The target was the DUF6877 domain-containing protein from Bacillales.

Target sequence: MTTLEELKEIAGKLPTVFLKDINVRLTDWFSTGGKEEDNYVKQQLRFAKNCLKWCEENDDKICD

Starting minibinder sequence: SEEEEKEAIIEEKISILSRNIRKMTEVIRKAIEAAAEAAEEGEEEEEEEELAQSLAETGRQLELMLAFAVAIVAKLIKRLLQ

Predicted starting complex, target first:
């Protein structure tokens, strides 16, 4: 799967506090001419995966 | 009060969605401007392929931004139905 495809899939799983941050970062990146294969986008995917892992380990502390 | 908290949450999410729509509009506008410039210049075959690649990338970027917006809306609706 591509980085963008993975991000789209994980978007449905994240609490809104993380969705908001990642959405702002990616939207600003692309609106300034950033590319989907840039390392910044891969860093956002890694951050999203870490957030999801944290949510699963902490269960309900930051639900929504 | 509980009603005031719900209103604040809704306003925050609307603000986020409004920001997303504004940024998506800018991405779309830039893509249209690039296509219009390519058409005026009477592009070579290689330039046409690069433009198609760029438009496809723009489309994928918009799909991602929309996916995040939809996810935020879905969570807002879920909270209101509780």
């Amino acid at each position: 799967m591509t980085t963008l495809e993975e991000l789209k899939e994980i978007a449905g799983k994240l609490p809104t506090v993380f969705l908001k941050d990642i959405n702002v970062r990616l939207t600003d990146w692309f609106s300034t001419g950033g590319k989907e294969e840039d390392n910044y986008v891969k860093q956002q995917l890694r951050f999203a995966k870490n957030c999801l892992k944290w949510c699963e380990e902490n269960d309900d502390k930051i639900c929504d | 009060s509980e009603e005031e908290e719900k209103e604040a949450i809704i306003e925050e999410k609307i603000s986020i969605l409004s920001r997303n729509i504004r940024k998506m509009t800018e991405v779309i506008r830039k893509a249209i401007e690039a296509a219009a410039e390519a058409a005026e210049e009477g592009e070579e075959e290689e330039e046409e392929e690069e433009l198609a690649q760029s438009l496809a990338e723009t489309g994928r970027q918009l799909e991602l931004m929309l996916a995040f917006a939809v996810a935020i809306v879905a969570k807002l609706i879920k909270r209101l139905l509780q």

All structures and binding effects were predicted by evaluating modelled interfaces; none was measured.

## Candidate 1

Valine took the place of Ala71, which lay on the binder's second helix against target Ala11. The candidate was predicted to bind much worse than the starting design, which remained the baseline. No reliable binding arrangement emerged, perhaps because a branched side chain could not fit so close to the target helix.

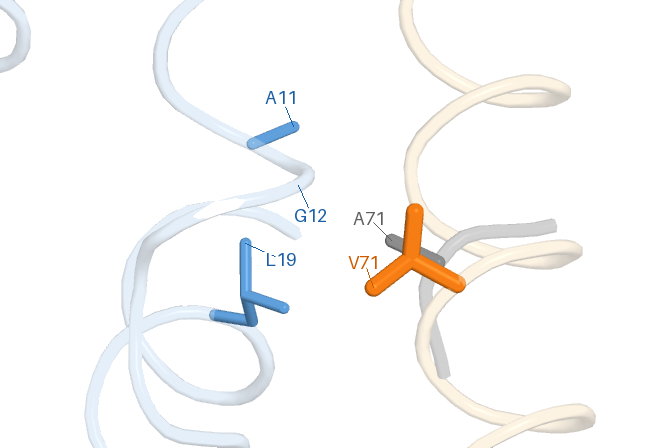
Valine in place of Ala71 near target Ala11 and Leu19, with the old side chain gray, the new orange and target residues blue. Only one of the repeated predictions is pictured each time, with dashes for its possible hydrogen bonds; the text counts only contacts that most of the models share.

## Candidate 2

Aspartate replaced Glu63, a salt-bridge partner of target Lys8, and glutamate replaced Lys75, which hydrogen-bonded to the target's Leu14 backbone and touched its Pro15, Thr16, Leu19 and Asp64. The pair was expected to enhance affinity and entered the baseline. Asp63 kept the bridge and also packed against Lys8, while Glu75 only grazed Thr16. Binder Glu26 and Leu64 gained contacts with target Ser31 and Leu4, respectively. Closer packing may have outweighed the lost hydrogen bond.

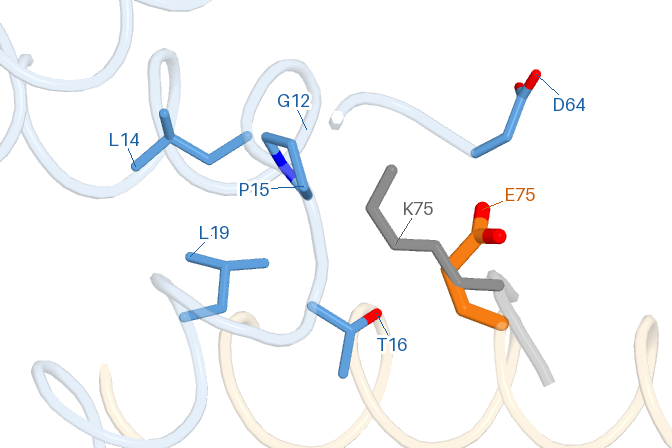
Glutamate in place of Lys75 near target Leu14, Thr16 and Leu19.

## Candidate 3

Phenylalanine replaced first-helix Val27, which touched target Phe30 and Ser31. On the second helix, arginine replaced Glu57, beside target Lys35 and Glu36, and tyrosine replaced Leu64, nestled against target Leu4, Leu7, Lys8 and Phe30. Predicted binding was far worse, and the complex could not be modelled confidently. The added bulk may have crowded the interface.

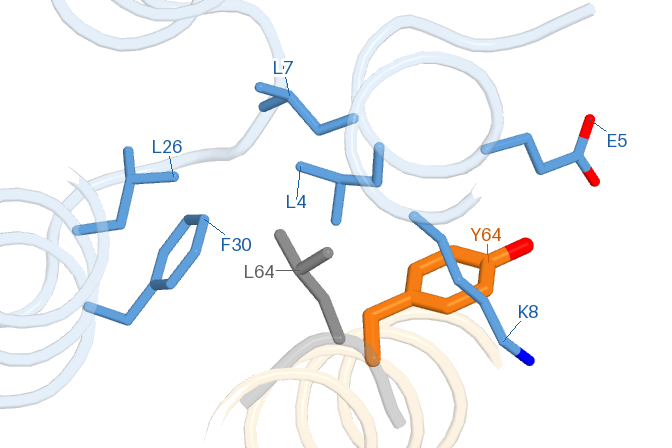
Tyrosine in place of Leu64, overlaid on the earlier pose, near target Leu7 and Phe30.

## Candidate 4

Isoleucine replaced Gln61, which packed against target Phe30 and hydrogen-bonded to the target's Gly34 backbone. This candidate was predicted to bind better and became the baseline. Ile61 retained the Phe30 contact, although the hydrogen bond disappeared and binder Leu64 lost touch with target Leu4. A nonpolar partner probably suited the aromatic ring better than an amide.

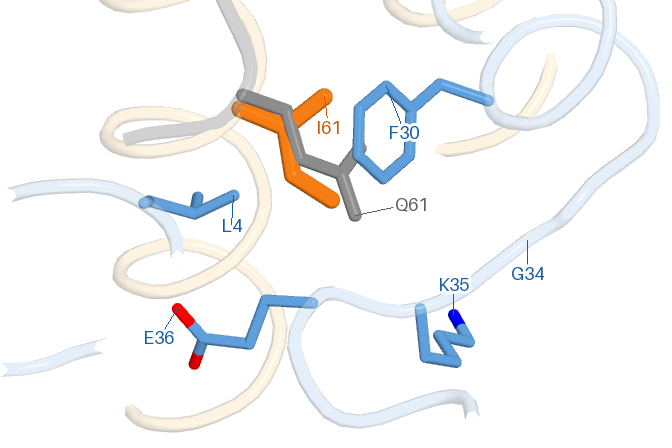
Isoleucine in place of Gln61 near target Phe30 and Gly34.

## Candidate 5

Leucine replaced Phe68, whose ring sat among target Leu7, Ala11, Leu19, Ile22, Asn23 and Leu26. Expected affinity was essentially unchanged, so phenylalanine stayed. Leu68 reached only Asn23 and Leu26, suggesting that this largely hydrophobic patch did not need complete coverage.

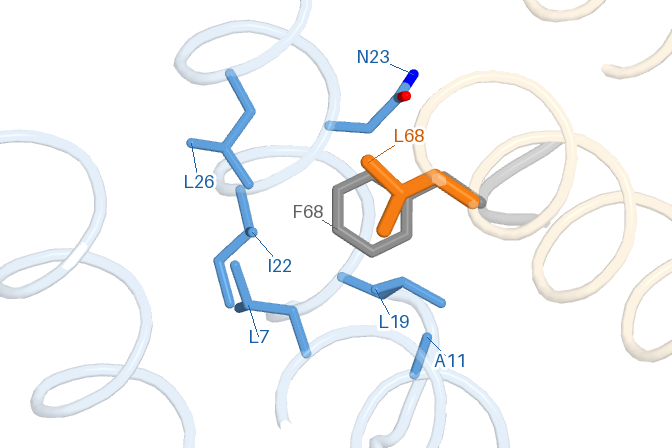
Leucine in place of Phe68 near target Leu19, Asn23 and Leu26.

## Candidate 6

Arginine replaced both Glu12, salt-bridged to target Lys20, and Glu75, which touched target Thr16; tyrosine replaced Phe68 in the hydrophobic patch. Together they were expected to reduce affinity sharply. Arg12 found no stable partner. Tyr68 kept most of the ring's packing, lost target Leu26 and hydrogen-bonded to the target's Leu7 backbone, while Arg75 bonded to the backbone of target Gly12 and Leu14. The lost salt bridge or a buried hydroxyl may have cost more than these bonds returned.

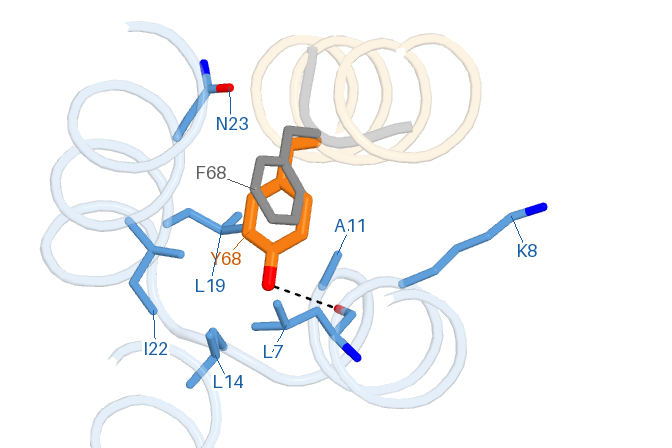
Tyrosine in place of Phe68 near target Leu7, Ala11 and Leu19.

## Candidate 7

Threonine replaced first-helix Arg19, which packed against target Val24, hydrogen-bonded to Thr27 and formed a salt bridge with Asp28. Alanine replaced Val27, next to target Phe30. The candidate was predicted to bind much worse and had no dependable docking position. The shorter side chains probably could not reach those partners.

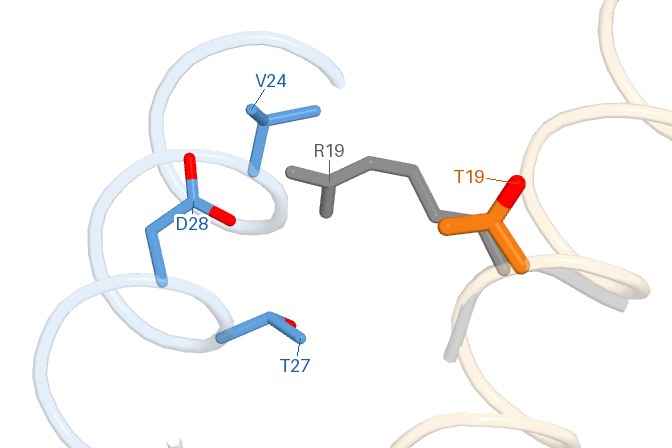
Threonine in place of Arg19 near target Val24, Thr27 and Asp28.

## Candidate 8

Leucine took the place of second-helix Met65, which rested on target Thr27 and Phe30. Predicted binding was about the same, and methionine was retained. Leu65 kept Thr27 and traded Phe30 for Leu26, apparently an even exchange of nonpolar contacts.

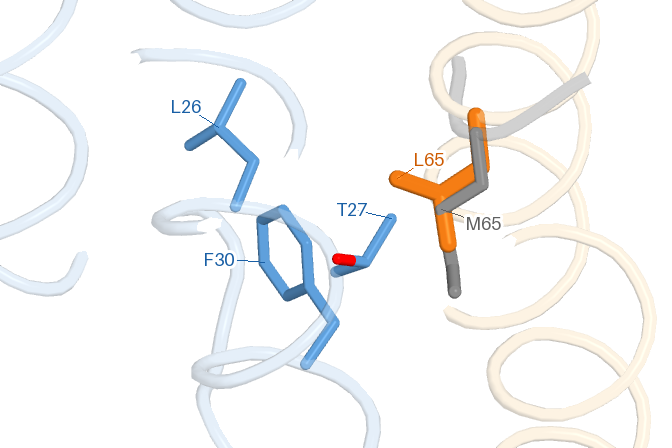
Leucine in place of Met65 near target Leu26, Thr27 and Phe30.

## Candidate 9

Serine replaced Glu57, which touched target Lys35 and hydrogen-bonded to the Glu36 backbone despite lying near that residue's like charge. Valine replaced Ala67, against target Lys8. Little change in affinity was expected, and the baseline stood. Ser57 hydrogen-bonded to Glu36 without the repulsion, and Val67 still met Lys8. Binder Ile61 gained contact with Glu36 while Ala71 lost target Ala11, so gains and losses may have cancelled.

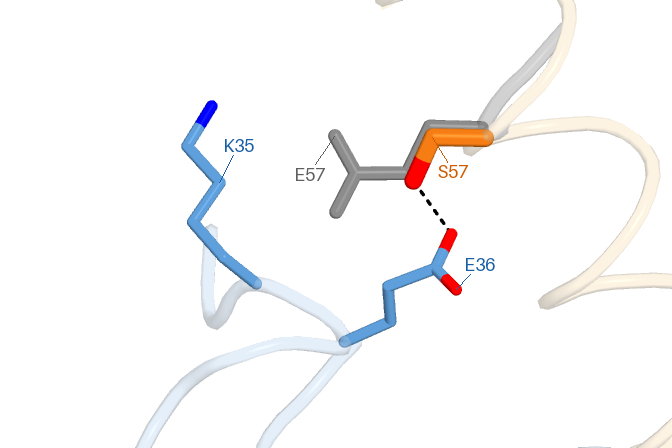
Serine in place of Glu57 near target Lys35 and Glu36.

## Candidate 10

Serine replaced Glu12 and alanine replaced Arg19, the respective partners of target Lys20 and Asp28, while glycine replaced Ala71, opposite target Ala11. A large drop in affinity was predicted, with no convincing complex. Neither salt bridge remained possible, and glycine may also have loosened the helix.

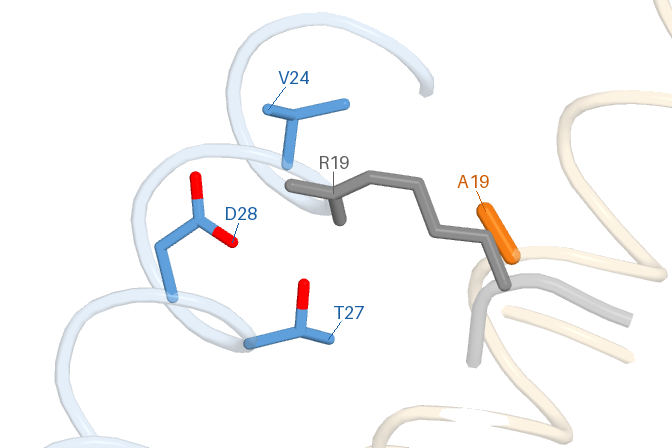
Alanine in place of Arg19 near target Val24, Thr27 and Asp28.

## Candidate 11

Glutamate replaced Arg19, paired with target Asp28; glutamine replaced Val27, against target Phe30; and methionine replaced Ile72, which touched target Leu19, Lys20 and Asn23. This candidate was predicted to bind far worse, and its placement was uncertain. Repulsion between Glu19 and Asp28 was one plausible cause, though not tested alone.

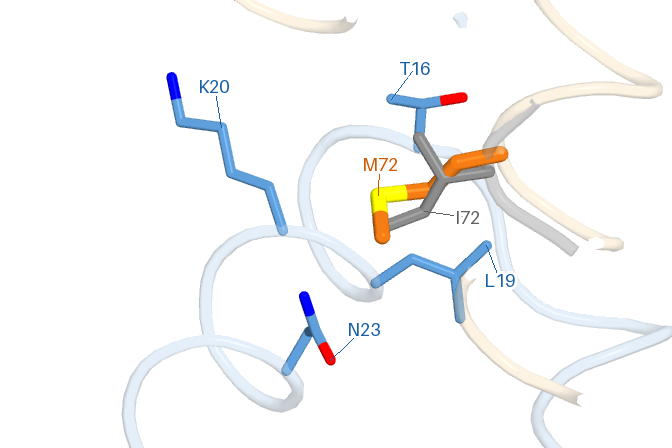
Methionine in place of Ile72 near target Leu19, Lys20 and Asn23.

## Candidate 12

Arginine replaced Ile61, beside target Phe30; glutamate replaced Ala67, beside target Lys8; and glutamine replaced Phe68, in the hydrophobic patch. The combination was expected to reduce affinity greatly. No trustworthy interface formed, probably because polar groups are costly to bury against nonpolar surfaces.

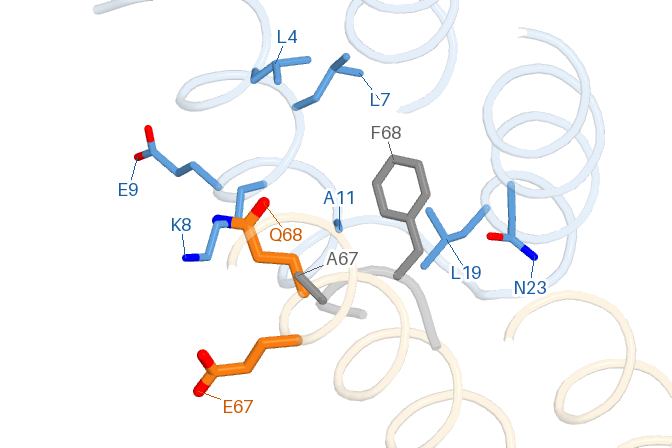
Glutamine in place of Phe68 and glutamate in place of Ala67, overlaid on the earlier pose, near target Lys8, Ala11 and Leu19.

## Candidate 13

Arginine replaced Lys13, which grazed target Thr16 and Lys20; histidine replaced Glu26, against target Ser31; and lysine replaced Glu57, beside target Lys35 and Glu36. Binding was predicted to be much worse, and no clear docking arrangement appeared. The earlier contacts offered little explanation, since Lys57 might have complemented Glu36.

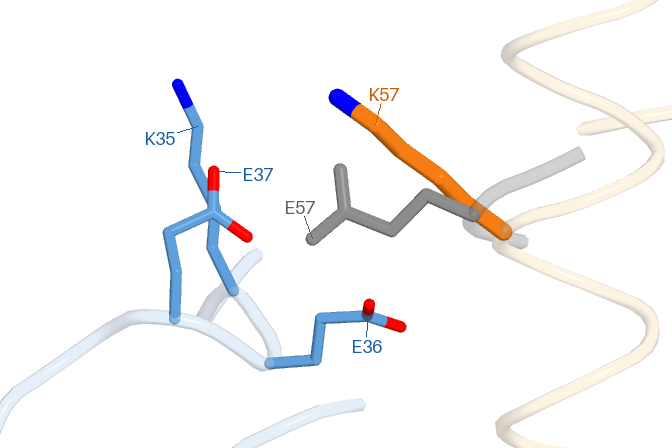
Lysine in place of Glu57 near target Lys35, Glu36 and Glu37.

## Candidate 14

Glutamate replaced Leu64, which packed against target Leu7 and Lys8, and methionine replaced Ile72, against target Leu19, Lys20 and Asn23. Expected affinity fell steeply, leaving the complex poorly defined. Burying a carboxylate beside Leu7 was a likely penalty, although Met72 could have contributed.

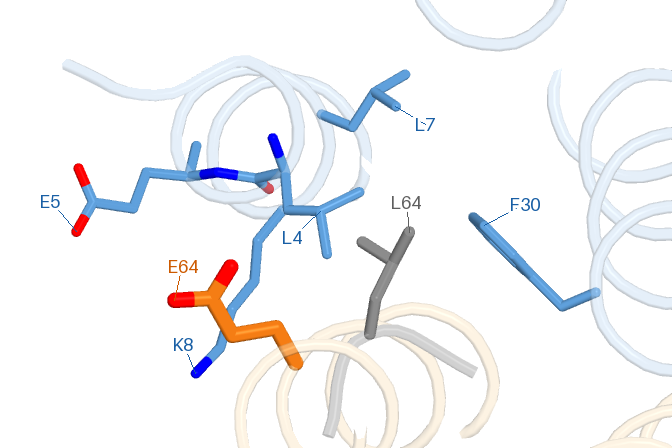
Glutamate in place of Leu64, overlaid on the earlier pose, near target Leu7 and Lys8.

## Candidate 15

Methionine replaced Lys13, at the fringe of target Thr16 and Lys20; serine replaced Glu57, beside target Glu36; and lysine returned in place of Glu75, against target Thr16. The candidate was predicted to bind better and became the baseline. Met13 made no lasting contact, Ser57 hydrogen-bonded to Glu36, and Lys75 regained the target's Leu14 backbone and Leu19. Binder Ile61 also reached Glu36, while Arg79 came near the like-charged target Lys20. Relieved repulsion at Glu36 and the restored lysine contacts may both have helped.

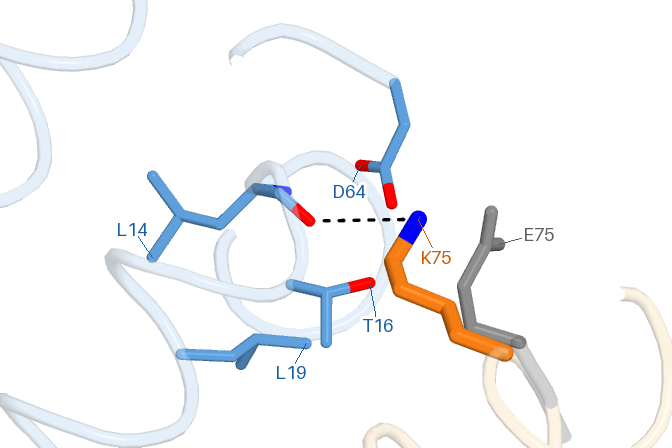
Lysine in place of Glu75 near target Leu14, Thr16 and Leu19.

## Candidate 16

Tryptophan replaced Phe68, among target Leu7, Ala11, Leu19, Ile22, Asn23 and Leu26. Predicted binding hardly changed, and phenylalanine remained. Trp68 lost Leu26, added target Ile10 and Leu14, and hydrogen-bonded to the Leu19 backbone. As with leucine, hydrophobic character seemed to matter more than size.

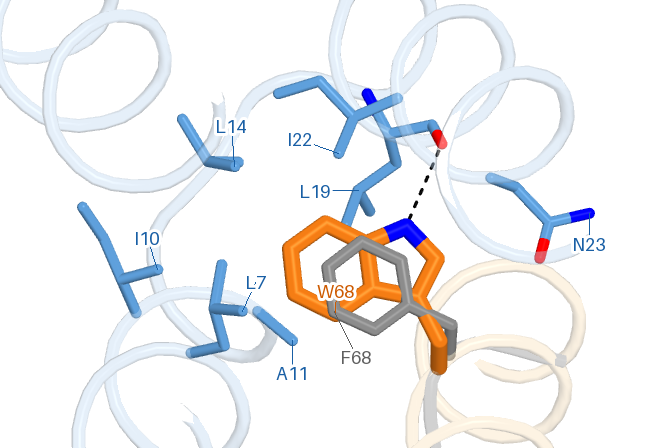
Tryptophan in place of Phe68 near target Ile10, Leu14 and Leu19.

## What the predictions favored

The best design was candidate 15, predicted to bind far better than the start. It carried methionine in place of Lys13, serine in place of Glu57, isoleucine in place of Gln61 and aspartate in place of Glu63.

Final sequence: SEEEEKEAIIEEMISILSRNIRKMTEVIRKAIEAAAEAAEEGEEEEEEEELAQSLASTGRILDLMLAFAVAIVAKLIKRLLQ

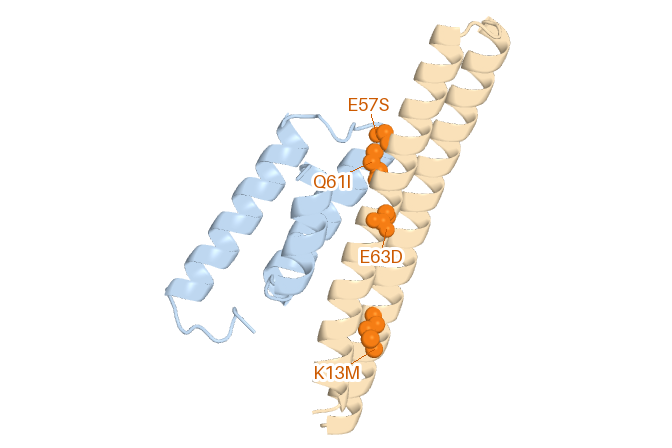
The final complex, with the target pale blue, the binder pale orange and side chains differing from the start as orange spheres.

The predictions favored a nonpolar face on the binder's second helix: isoleucine at 61 against target Phe30, leucine at 64 against Leu7, methionine or leucine at 65, and phenylalanine, leucine or tryptophan at 68. Small Ala71 suited the approach to target Ala11, with Ile72 nearby against Leu19.

Around this core, the best design paired binder Glu12 with target Lys20, Arg19 and Lys23 with Asp28, Ser57 and Arg60 with Glu36, Asp63 with Lys8, and Lys75 with the Leu14 backbone.

Valine at 71 was the clearest thing to avoid. Polar groups in the core, loss of Glu12 or Arg19, replacement of Val27 or Ile72, and positive charge at 57 also accompanied much weaker predicted binding, but only in combinations that left individual effects unresolved.